Fitting a nanobody to WhiB7

A surface that mixes acidic side chains with aromatic rings poses an awkward chemical problem. Burying a ring is usually favorable, but a carboxylate taken out of water needs a polar partner in return. This nanobody faced such a surface on WhiB7, a probable transcriptional regulator from Mycobacterium tuberculosis.

The target sequence: MSVLTVPRQTPRQRLPVLPCHVGDPDLWFADTPAGLEVAKTLCVSCPIRRQCLAAALQRAEPWGVWGGEIFDQGSIVSHKRPRGRPRKDAVA

The starting nanobody: EVQLLESGGGEVQPGGSLRLSCAASGFTFSSGPMSWYRQAPGKQREWVSEITSSGNAKYAESVKGRFTISRDNAKNTLYLQMSSLRAEDTAVYYCAKRLGYPGYDGIRHWGQGTLVTVKP

This is the structural model for those sequences.
Amino acid sequence: MSVLTVPRQTPRQRLPVLPCHVGDPDLWFADTPAGLEVAKTLCVSCPIRRQCLAAALQRAEPWGVWGGEIFDQGSIVSHKRPRGRPRKDAVA
Amino acid sequence: EVQLLESGGGEVQPGGSLRLSCAASGFTFSSGPMSWYRQAPGKQREWVSEITSSGNAKYAESVKGRFTISRDNAKNTLYLQMSSLRAEDTAVYYCAKRLGYPGYDGIRHWGQGTLVTVKP
């Protein structure tokens, strides 16, 4: 029952099942490129992917996969940037 | 109830070493990363290091090579081995646990902190 007239301290209604809440939480902080790519792929289906990414940027997350992107000290790591930094995969 | 209790702080000479401990209770310690933060007088709290339940660790650039984070999941304890301490490492050190995991709300539970003083 979707009722939005409840008190201001209501619990979240119809919470989606988030990929990061089902699997191994460490995967989103993996130390291998393969692990990080699995986490990114799982984030593609996340219903709050865009909000998750925006919040992680605002918090300047130091590492991990947030909203489908790999973070390093508050910035998204670009793994497809051949200019100046010839990294094909995420560098731990 | 989540509780984090840091210990092991103290005074040390430059170049010295200290080992901090954080005793954790009230949650499944072996599930998800744990971190250390620090706050120097007059400064904002800053991330120092974080370690996953399986042992994968990351460090702030300012401490890389000098600090080692570790955890003992059987004892529900997080550690920070600090070596080659410098005056700029003087701070209150906090153990932290992410509440929304991986939480997009950014809320963490904090311990009360343990003071590390590196004498000039």

All structures and binding changes here were predicted computationally, and none was confirmed by measurement. A script chose the mutations, and each candidate was built on and compared with the best design so far, called the reference. Numbering is sequential along each chain and follows no antibody scheme.

At the start, the binder's CDR2 loop lay against target Asp26, Phe29 and Trp63, while CDR3 reached target residues including His21, Arg59, Glu61 and Trp66.

With Tyr104Trp in CDR3, the first candidate ended up with about the same predicted binding as before. The tyrosine had rested on target Ile48 and Cys52 and made a backbone hydrogen bond to Arg59. The tryptophan lay against target Ile48 and Gln51, while binder Asp105 took over the bond to Arg59, apparently an even trade. The reference stayed.

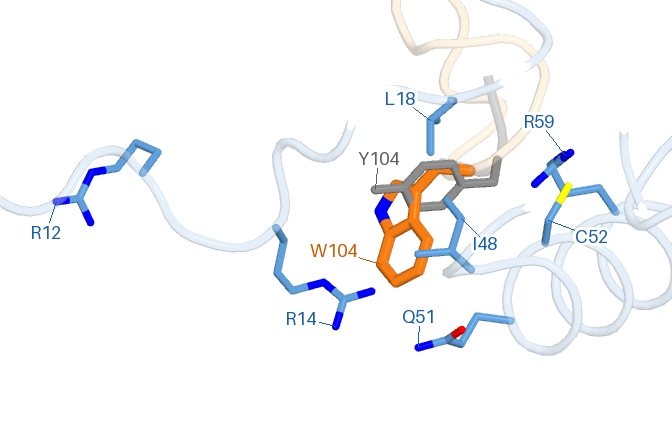
Tyr104Trp, with the old side chain in gray, the new one in orange, and target residues including Ile48, Gln51, Cys52 and Arg59 in blue. Throughout, dashed lines are the polar contacts of just the one model drawn; the text counts only contacts that most of the models share.

Next came Gly103Pro, whose computed standing matched the reference. The glycine had only grazed target Arg59 and Trp66, whereas proline met target Gln51 and formed a backbone hydrogen bond to Arg59. Binder Pro102 also gained packing, but Tyr104 left target Ile48. The mutation was not kept.

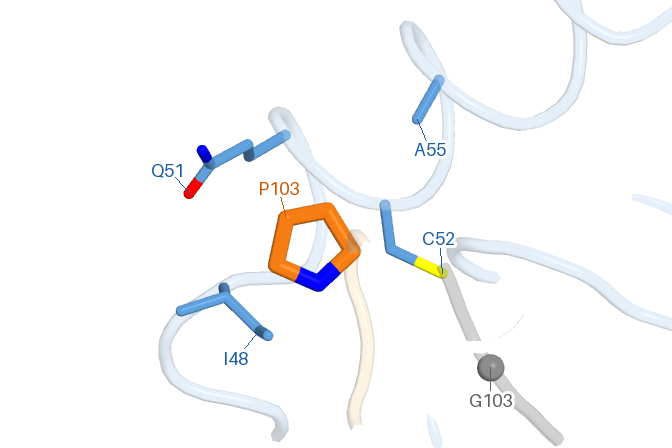
Gly103Pro near target Ile48, Gln51, Cys52 and Ala55, with the old binder laid onto the new pose.

Against the target, the Tyr101Pro form was predicted to perform on a par with the reference. This CDR3 position exchanged a backbone hydrogen bond to target His21 for packing against Cys20 and His21. Binder Thr52 and Ser54 meanwhile lost some contact with the target, perhaps cancelling any gain, and the reference was unchanged.

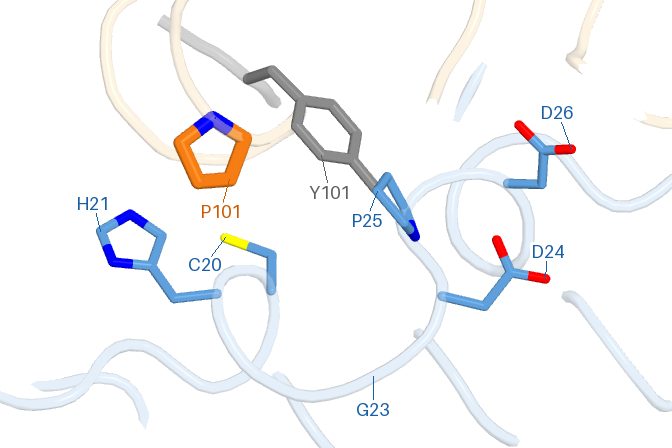
Tyr101Pro beside target Cys20, His21 and Pro25.

The Asn56Ser variant engaged the target far less strongly than the reference in the prediction. In CDR2, the asparagine had hydrogen-bonded to the backbone of target Phe29 and leaned on Asp31. Serine may be too short to make that bond, although the candidate yielded no reliable bound structure in which to check.

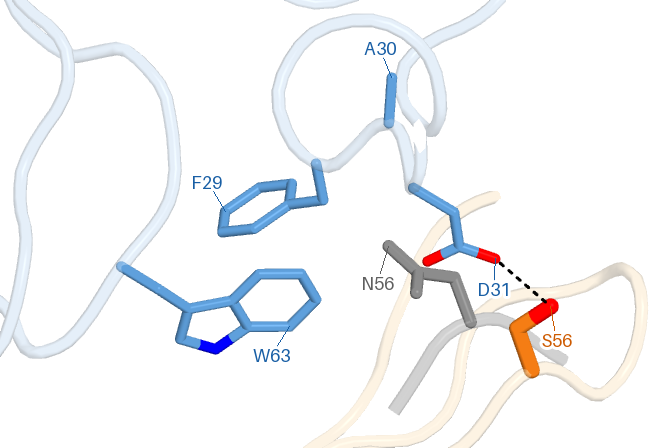
Asn56Ser with target Phe29, Ala30, Asp31 and Trp63.

With Lys58His, also in CDR2, the modelled association seemed to deteriorate sharply. The lysine had lain against target Trp63, where a long chain with a positive tip suits an electron-rich ring. Histidine is shorter and mostly neutral, a plausible cause of the loss, but its placement remained uncertain.

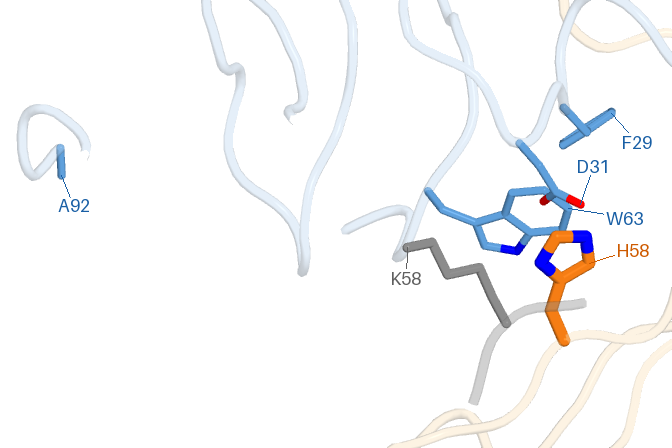
Lys58His with target Phe29, Asp31 and Trp63.

Asn56Arg likely made the nanobody a looser binder, according to the prediction. Arginine kept the hydrogen bond to the backbone of target Phe29 and added another to that of Asp26. However, the binder shifted, its Arg108 lost a salt bridge to target Glu61, and its Arg98 approached the like-charged target Arg59. The local gain appeared to carry a greater cost elsewhere.

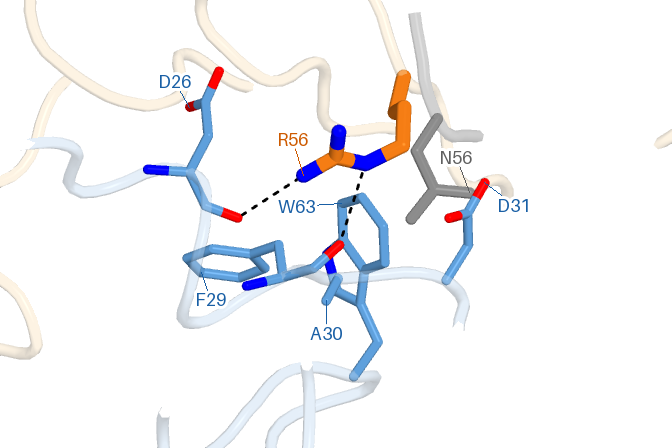
Asn56Arg among target Asp26, Phe29, Asp31 and Trp63.

As for Ser53Arg, Tyr101Ile, Gly103Pro and Tyr104Trp together, the candidate ended up with better predicted binding and became the reference. In a shifted pose, binder Arg53 replaced serine's hydrogen bonds to target Asp26 with a salt bridge to Asp24 and contact with Pro25. Binder Ile101 only brushed target His21, whose hydrogen bond passed to the binder's Pro102 backbone.

Binder Pro103 now sat on target Cys20 and Cys52, and Trp104 moved to target Pro25 and Phe29, rings well suited to a broad indole. Gly103Pro and Tyr104Trp had each been neutral alone, so no single mutation could claim the credit. All four were carried forward.

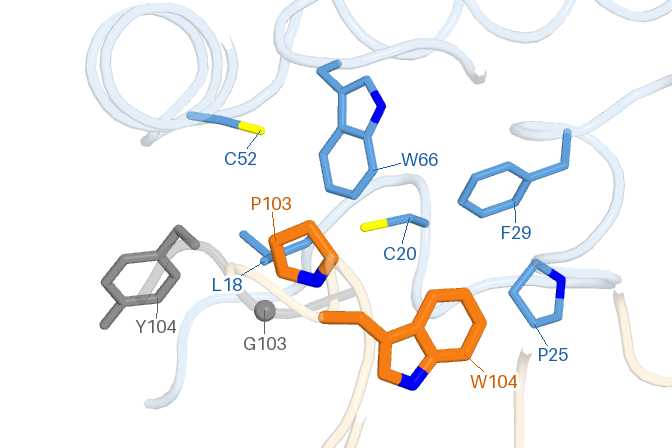
Tyr104Trp and Gly103Pro with target Cys20, Pro25, Phe29 and Cys52, the old binder laid onto the new pose.

The next mutation, Trp104Ser, was computed to underperform this reference. Serine hydrogen-bonded to target His21 but gave up the packing on Pro25 and Phe29. As the pose changed, binder Ile101 and Pro102 moved onto those rings, while Thr52 and Asn56 lost hydrogen bonds. The neighbors seemed to be poor substitutes for the indole.

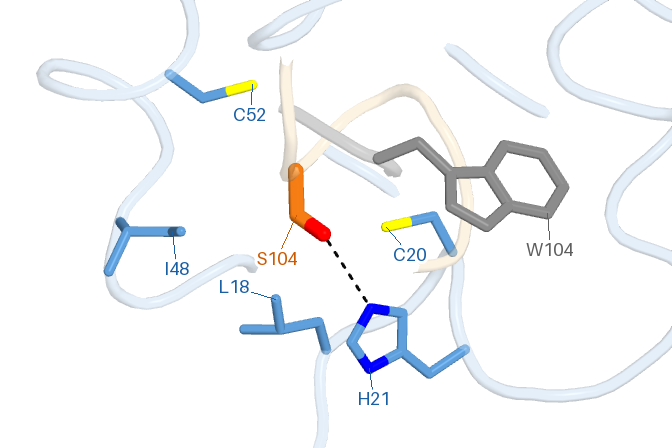
Trp104Ser near target Leu18, Cys20 and His21, with the old binder laid onto the new pose.

The form carrying Thr52Ser, Asn56Val, Pro102Tyr and Asp105Val performed far worse than the reference in the prediction. The original residues had hydrogen-bonded to target Asp26, Phe29, His21 and Arg59, respectively. No trustworthy complex emerged, and the damage could not be apportioned, though binder position 56 had already looked sensitive.

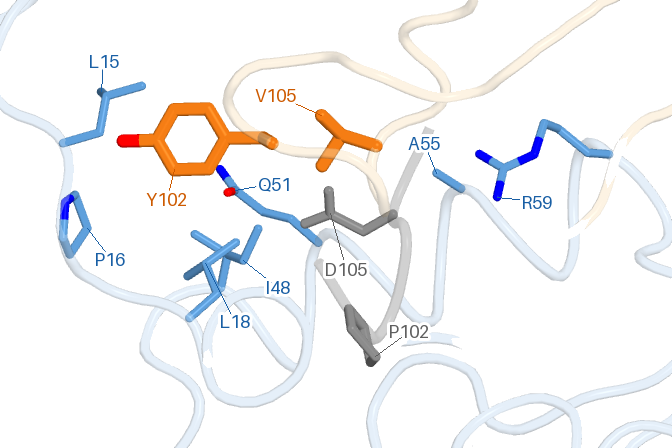
Pro102Tyr and Asp105Val near target Leu18, Ile48, Gln51 and Arg59, with the old binder laid onto the new pose.

The Pro103Phe variant was predicted to engage the target less strongly than the reference did. Proline had fitted against target Cys20 and Cys52, while phenylalanine settled on Trp66. Binder Thr52 and Asn56 lost hydrogen bonds to target Asp26 and Phe29, suggesting that extra bulk in CDR3 disturbed the fit of CDR2.

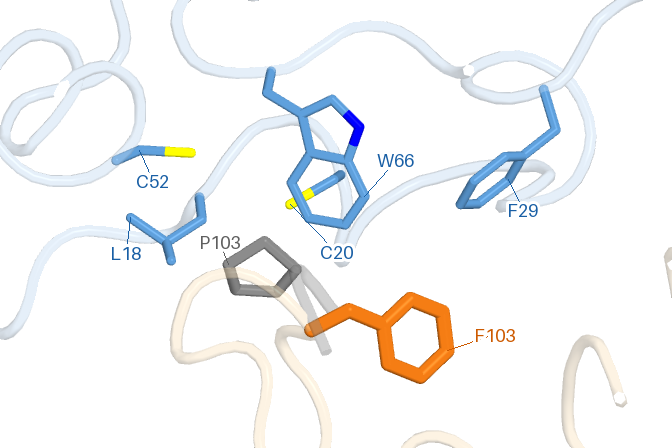
Pro103Phe among target Cys20, Phe29, Cys52 and Trp66.

With Arg98Ser, the computed association seemed to deteriorate severely. This CDR3 arginine had formed a salt bridge with target Glu61 while lying against Trp66, serving an acid and a ring at once. Serine has neither the charge nor the reach, which may be why the binder could not be placed with confidence.

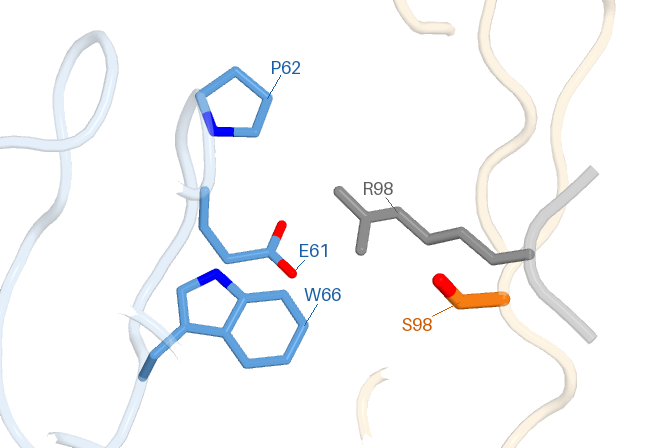
Arg98Ser with target Glu61, Pro62 and Trp66.

Glu50Tyr, Thr52Tyr, Arg53Phe and Pro103Leu together were expected to make a much looser binder. Binder Glu50, Thr52 and Arg53 had made polar contacts with target Trp63, Asp26 and Asp24, respectively, and Pro103 had touched the target's cysteines. Aromatic rings may have crowded CDR2, but there was no dependable structure to show it.

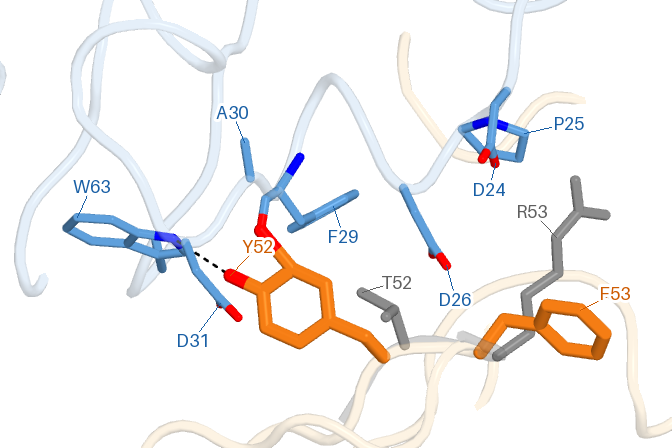
Thr52Tyr and Arg53Phe with target Asp24, Asp26, Phe29 and Trp63.

As for Glu50Val, Arg53Val, Pro102Gln and Arg108Asn, the binder ended up with far worse predicted binding. The set removed side chains that had bonded to target Trp63 and Asp24, the proline that had nestled against target Cys20, His21 and Pro25, and an arginine at the edge of target Glu61. The bound arrangement was uncertain, and no one mutation could be blamed.

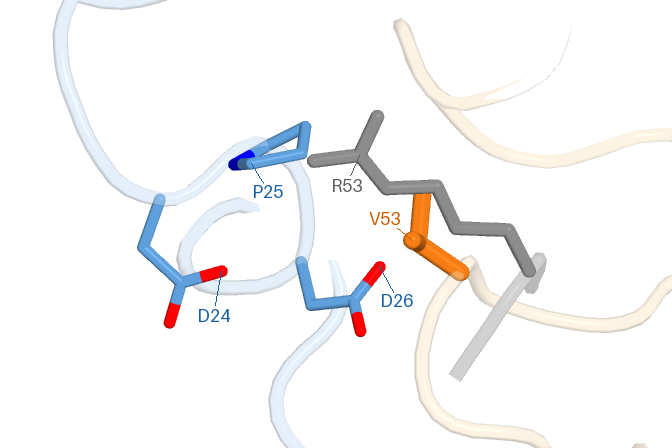
Arg53Val beside target Asp24, Pro25 and Asp26.

Against the target, the Arg108Lys form was predicted to perform slightly better than the reference, and it took over that role. By now this CDR3 arginine only skimmed target Glu61, and lysine made no lasting contact at all. The contacts did not explain the small gain.

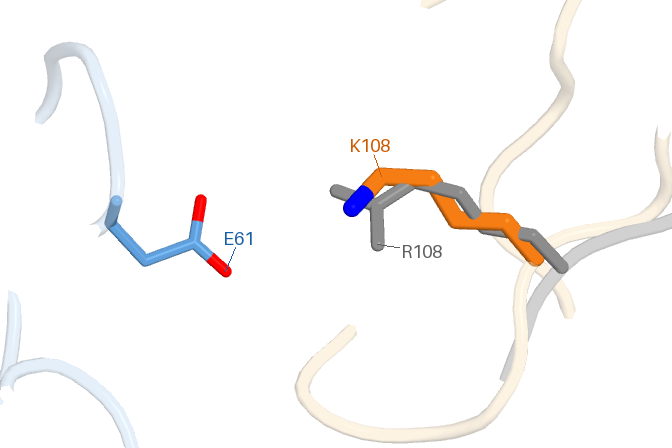
Arg108Lys with target Glu61.

The variant with Ser30Phe, Ile101Pro, Pro103Gly and Trp104Tyr engaged the target less strongly than the new reference in the model. Binder position 30, in CDR1, stayed out of steady contact, and Pro101 gained packing on target Cys20, His21 and Pro25. But Gly103 made only glancing contacts where proline had fitted closely, and Tyr104 left target Pro25 and Phe29 for Ile48 and Arg59. Those reversions may have contributed, though they were not isolated.

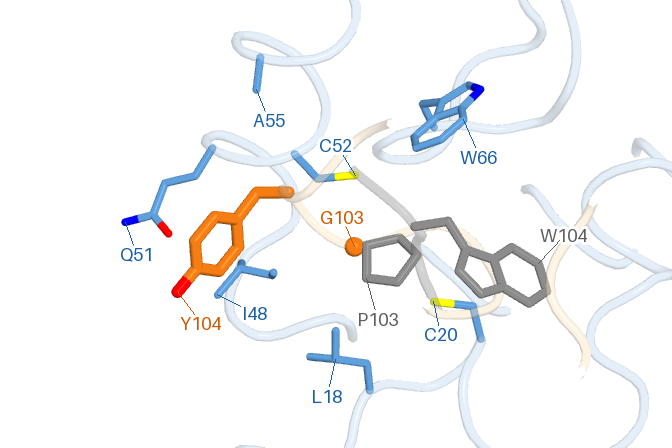
Pro103Gly and Trp104Tyr among target Cys20, Ile48, Cys52 and Trp66.

With Ala57Phe in CDR2, the predicted association seemed to improve slightly, and this candidate became the reference. Alanine and phenylalanine alike made only marginal contact with target Trp63, so the interface offered no clear reason.

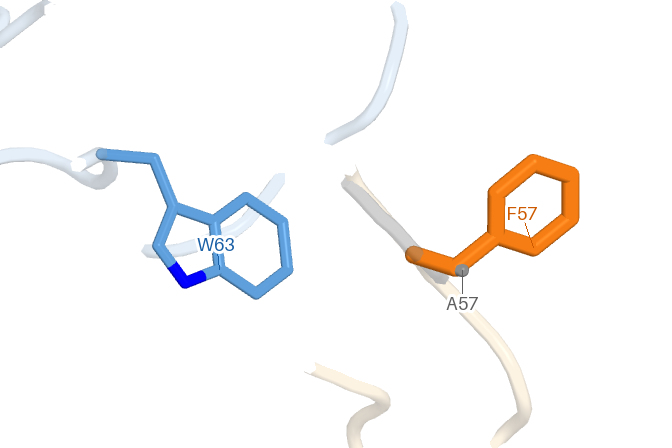
Ala57Phe with target Trp63.

Trp104Leu likely made the binder looser than the reference, by the computed comparison. Leucine abandoned target Pro25 and Phe29 for Ile48, Gln51 and Cys52, with a backbone hydrogen bond to Arg59. The binder moved, and its Pro102 lost contacts with target Cys20, His21 and Pro25. Hydrophobicity alone was apparently not enough to hold the loop where tryptophan had.

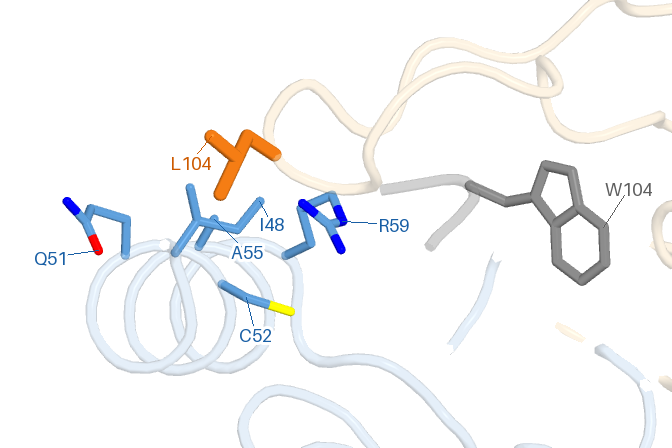
Trp104Leu near target Ile48, Gln51, Cys52 and Arg59, with the old binder laid onto the new pose.

As for Arg98Pro, the candidate ended up binding far worse in the prediction. The salt bridge to target Glu61 and the packing on Trp66 vanished, and proline found no stable partner. In the altered pose, binder Arg53 gained a salt bridge to target Asp24, but Pro33 left target Phe29 and Thr52 left target Asp26. As with serine, losing arginine's charge and reach was the likely problem.

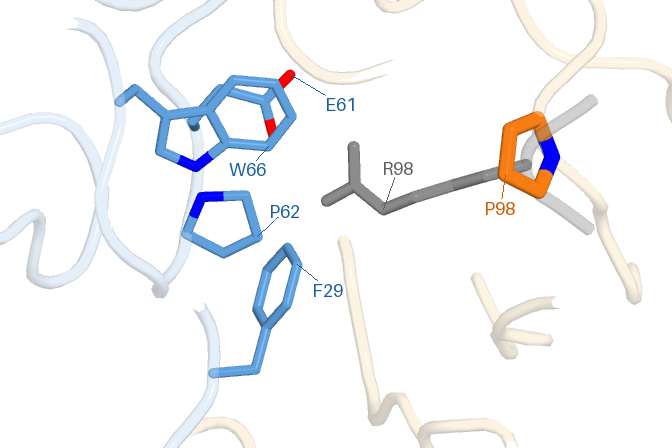
Arg98Pro with target Phe29, Glu61, Pro62 and Trp66.

The best design overall was the Ala57Phe candidate, which also carried Ser53Arg, Tyr101Ile, Gly103Pro, Tyr104Trp and Arg108Lys. It was predicted to bind far better than the starting nanobody, with a confidently modelled interface.

Its sequence: EVQLLESGGGEVQPGGSLRLSCAASGFTFSSGPMSWYRQAPGKQREWVSEITRSGNFKYAESVKGRFTISRDNAKNTLYLQMSSLRAEDTAVYYCAKRLGIPPWDGIKHWGQGTLVTVKP

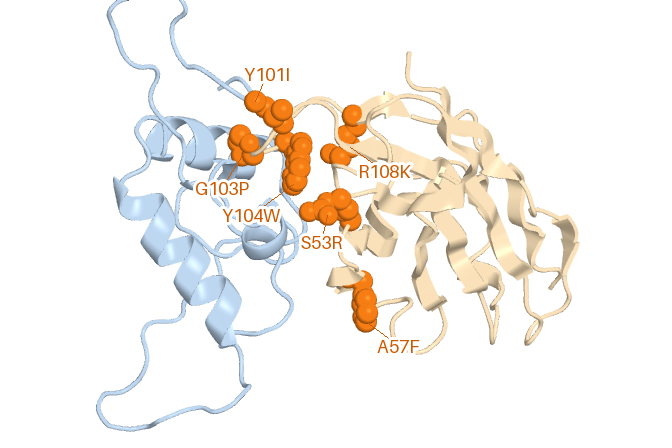
The final complex, with the target in pale blue, the binder in pale orange, and side chains that differ from the start as orange spheres.

For this target, the predictions favored a binder with a polar CDR2: Thr52 and Ser54 hydrogen-bonding to target Asp26, Asn56 reaching the target backbone at Asp26 and Phe29, and Glu50 and Lys58 against target Trp63. Binder Pro33 and framework Trp47 added packing on the target's rings. Among these binder residues, only Asn56 and Lys58 were changed alone, and every replacement tried weakened predicted binding.

In CDR3, the predictions favored a long, positive arginine at 98 for target Glu61 and Trp66, compact prolines at 102 and 103 around target Cys20, and a broad tryptophan at 104 over target Pro25 and Phe29, with Asp105 making a backbone hydrogen bond to target Arg59. The evidence for binder Arg53 was weaker, since its salt bridge did not persist in the final interface, and Phe57 and Lys108 brought only slight, unexplained gains. The changes to avoid were removing the binder's Arg98, shrinking Trp104, putting bulk at 103, and replacing several polar contacts at once. A new local contact was worth little in these models when established contacts elsewhere were lost with it.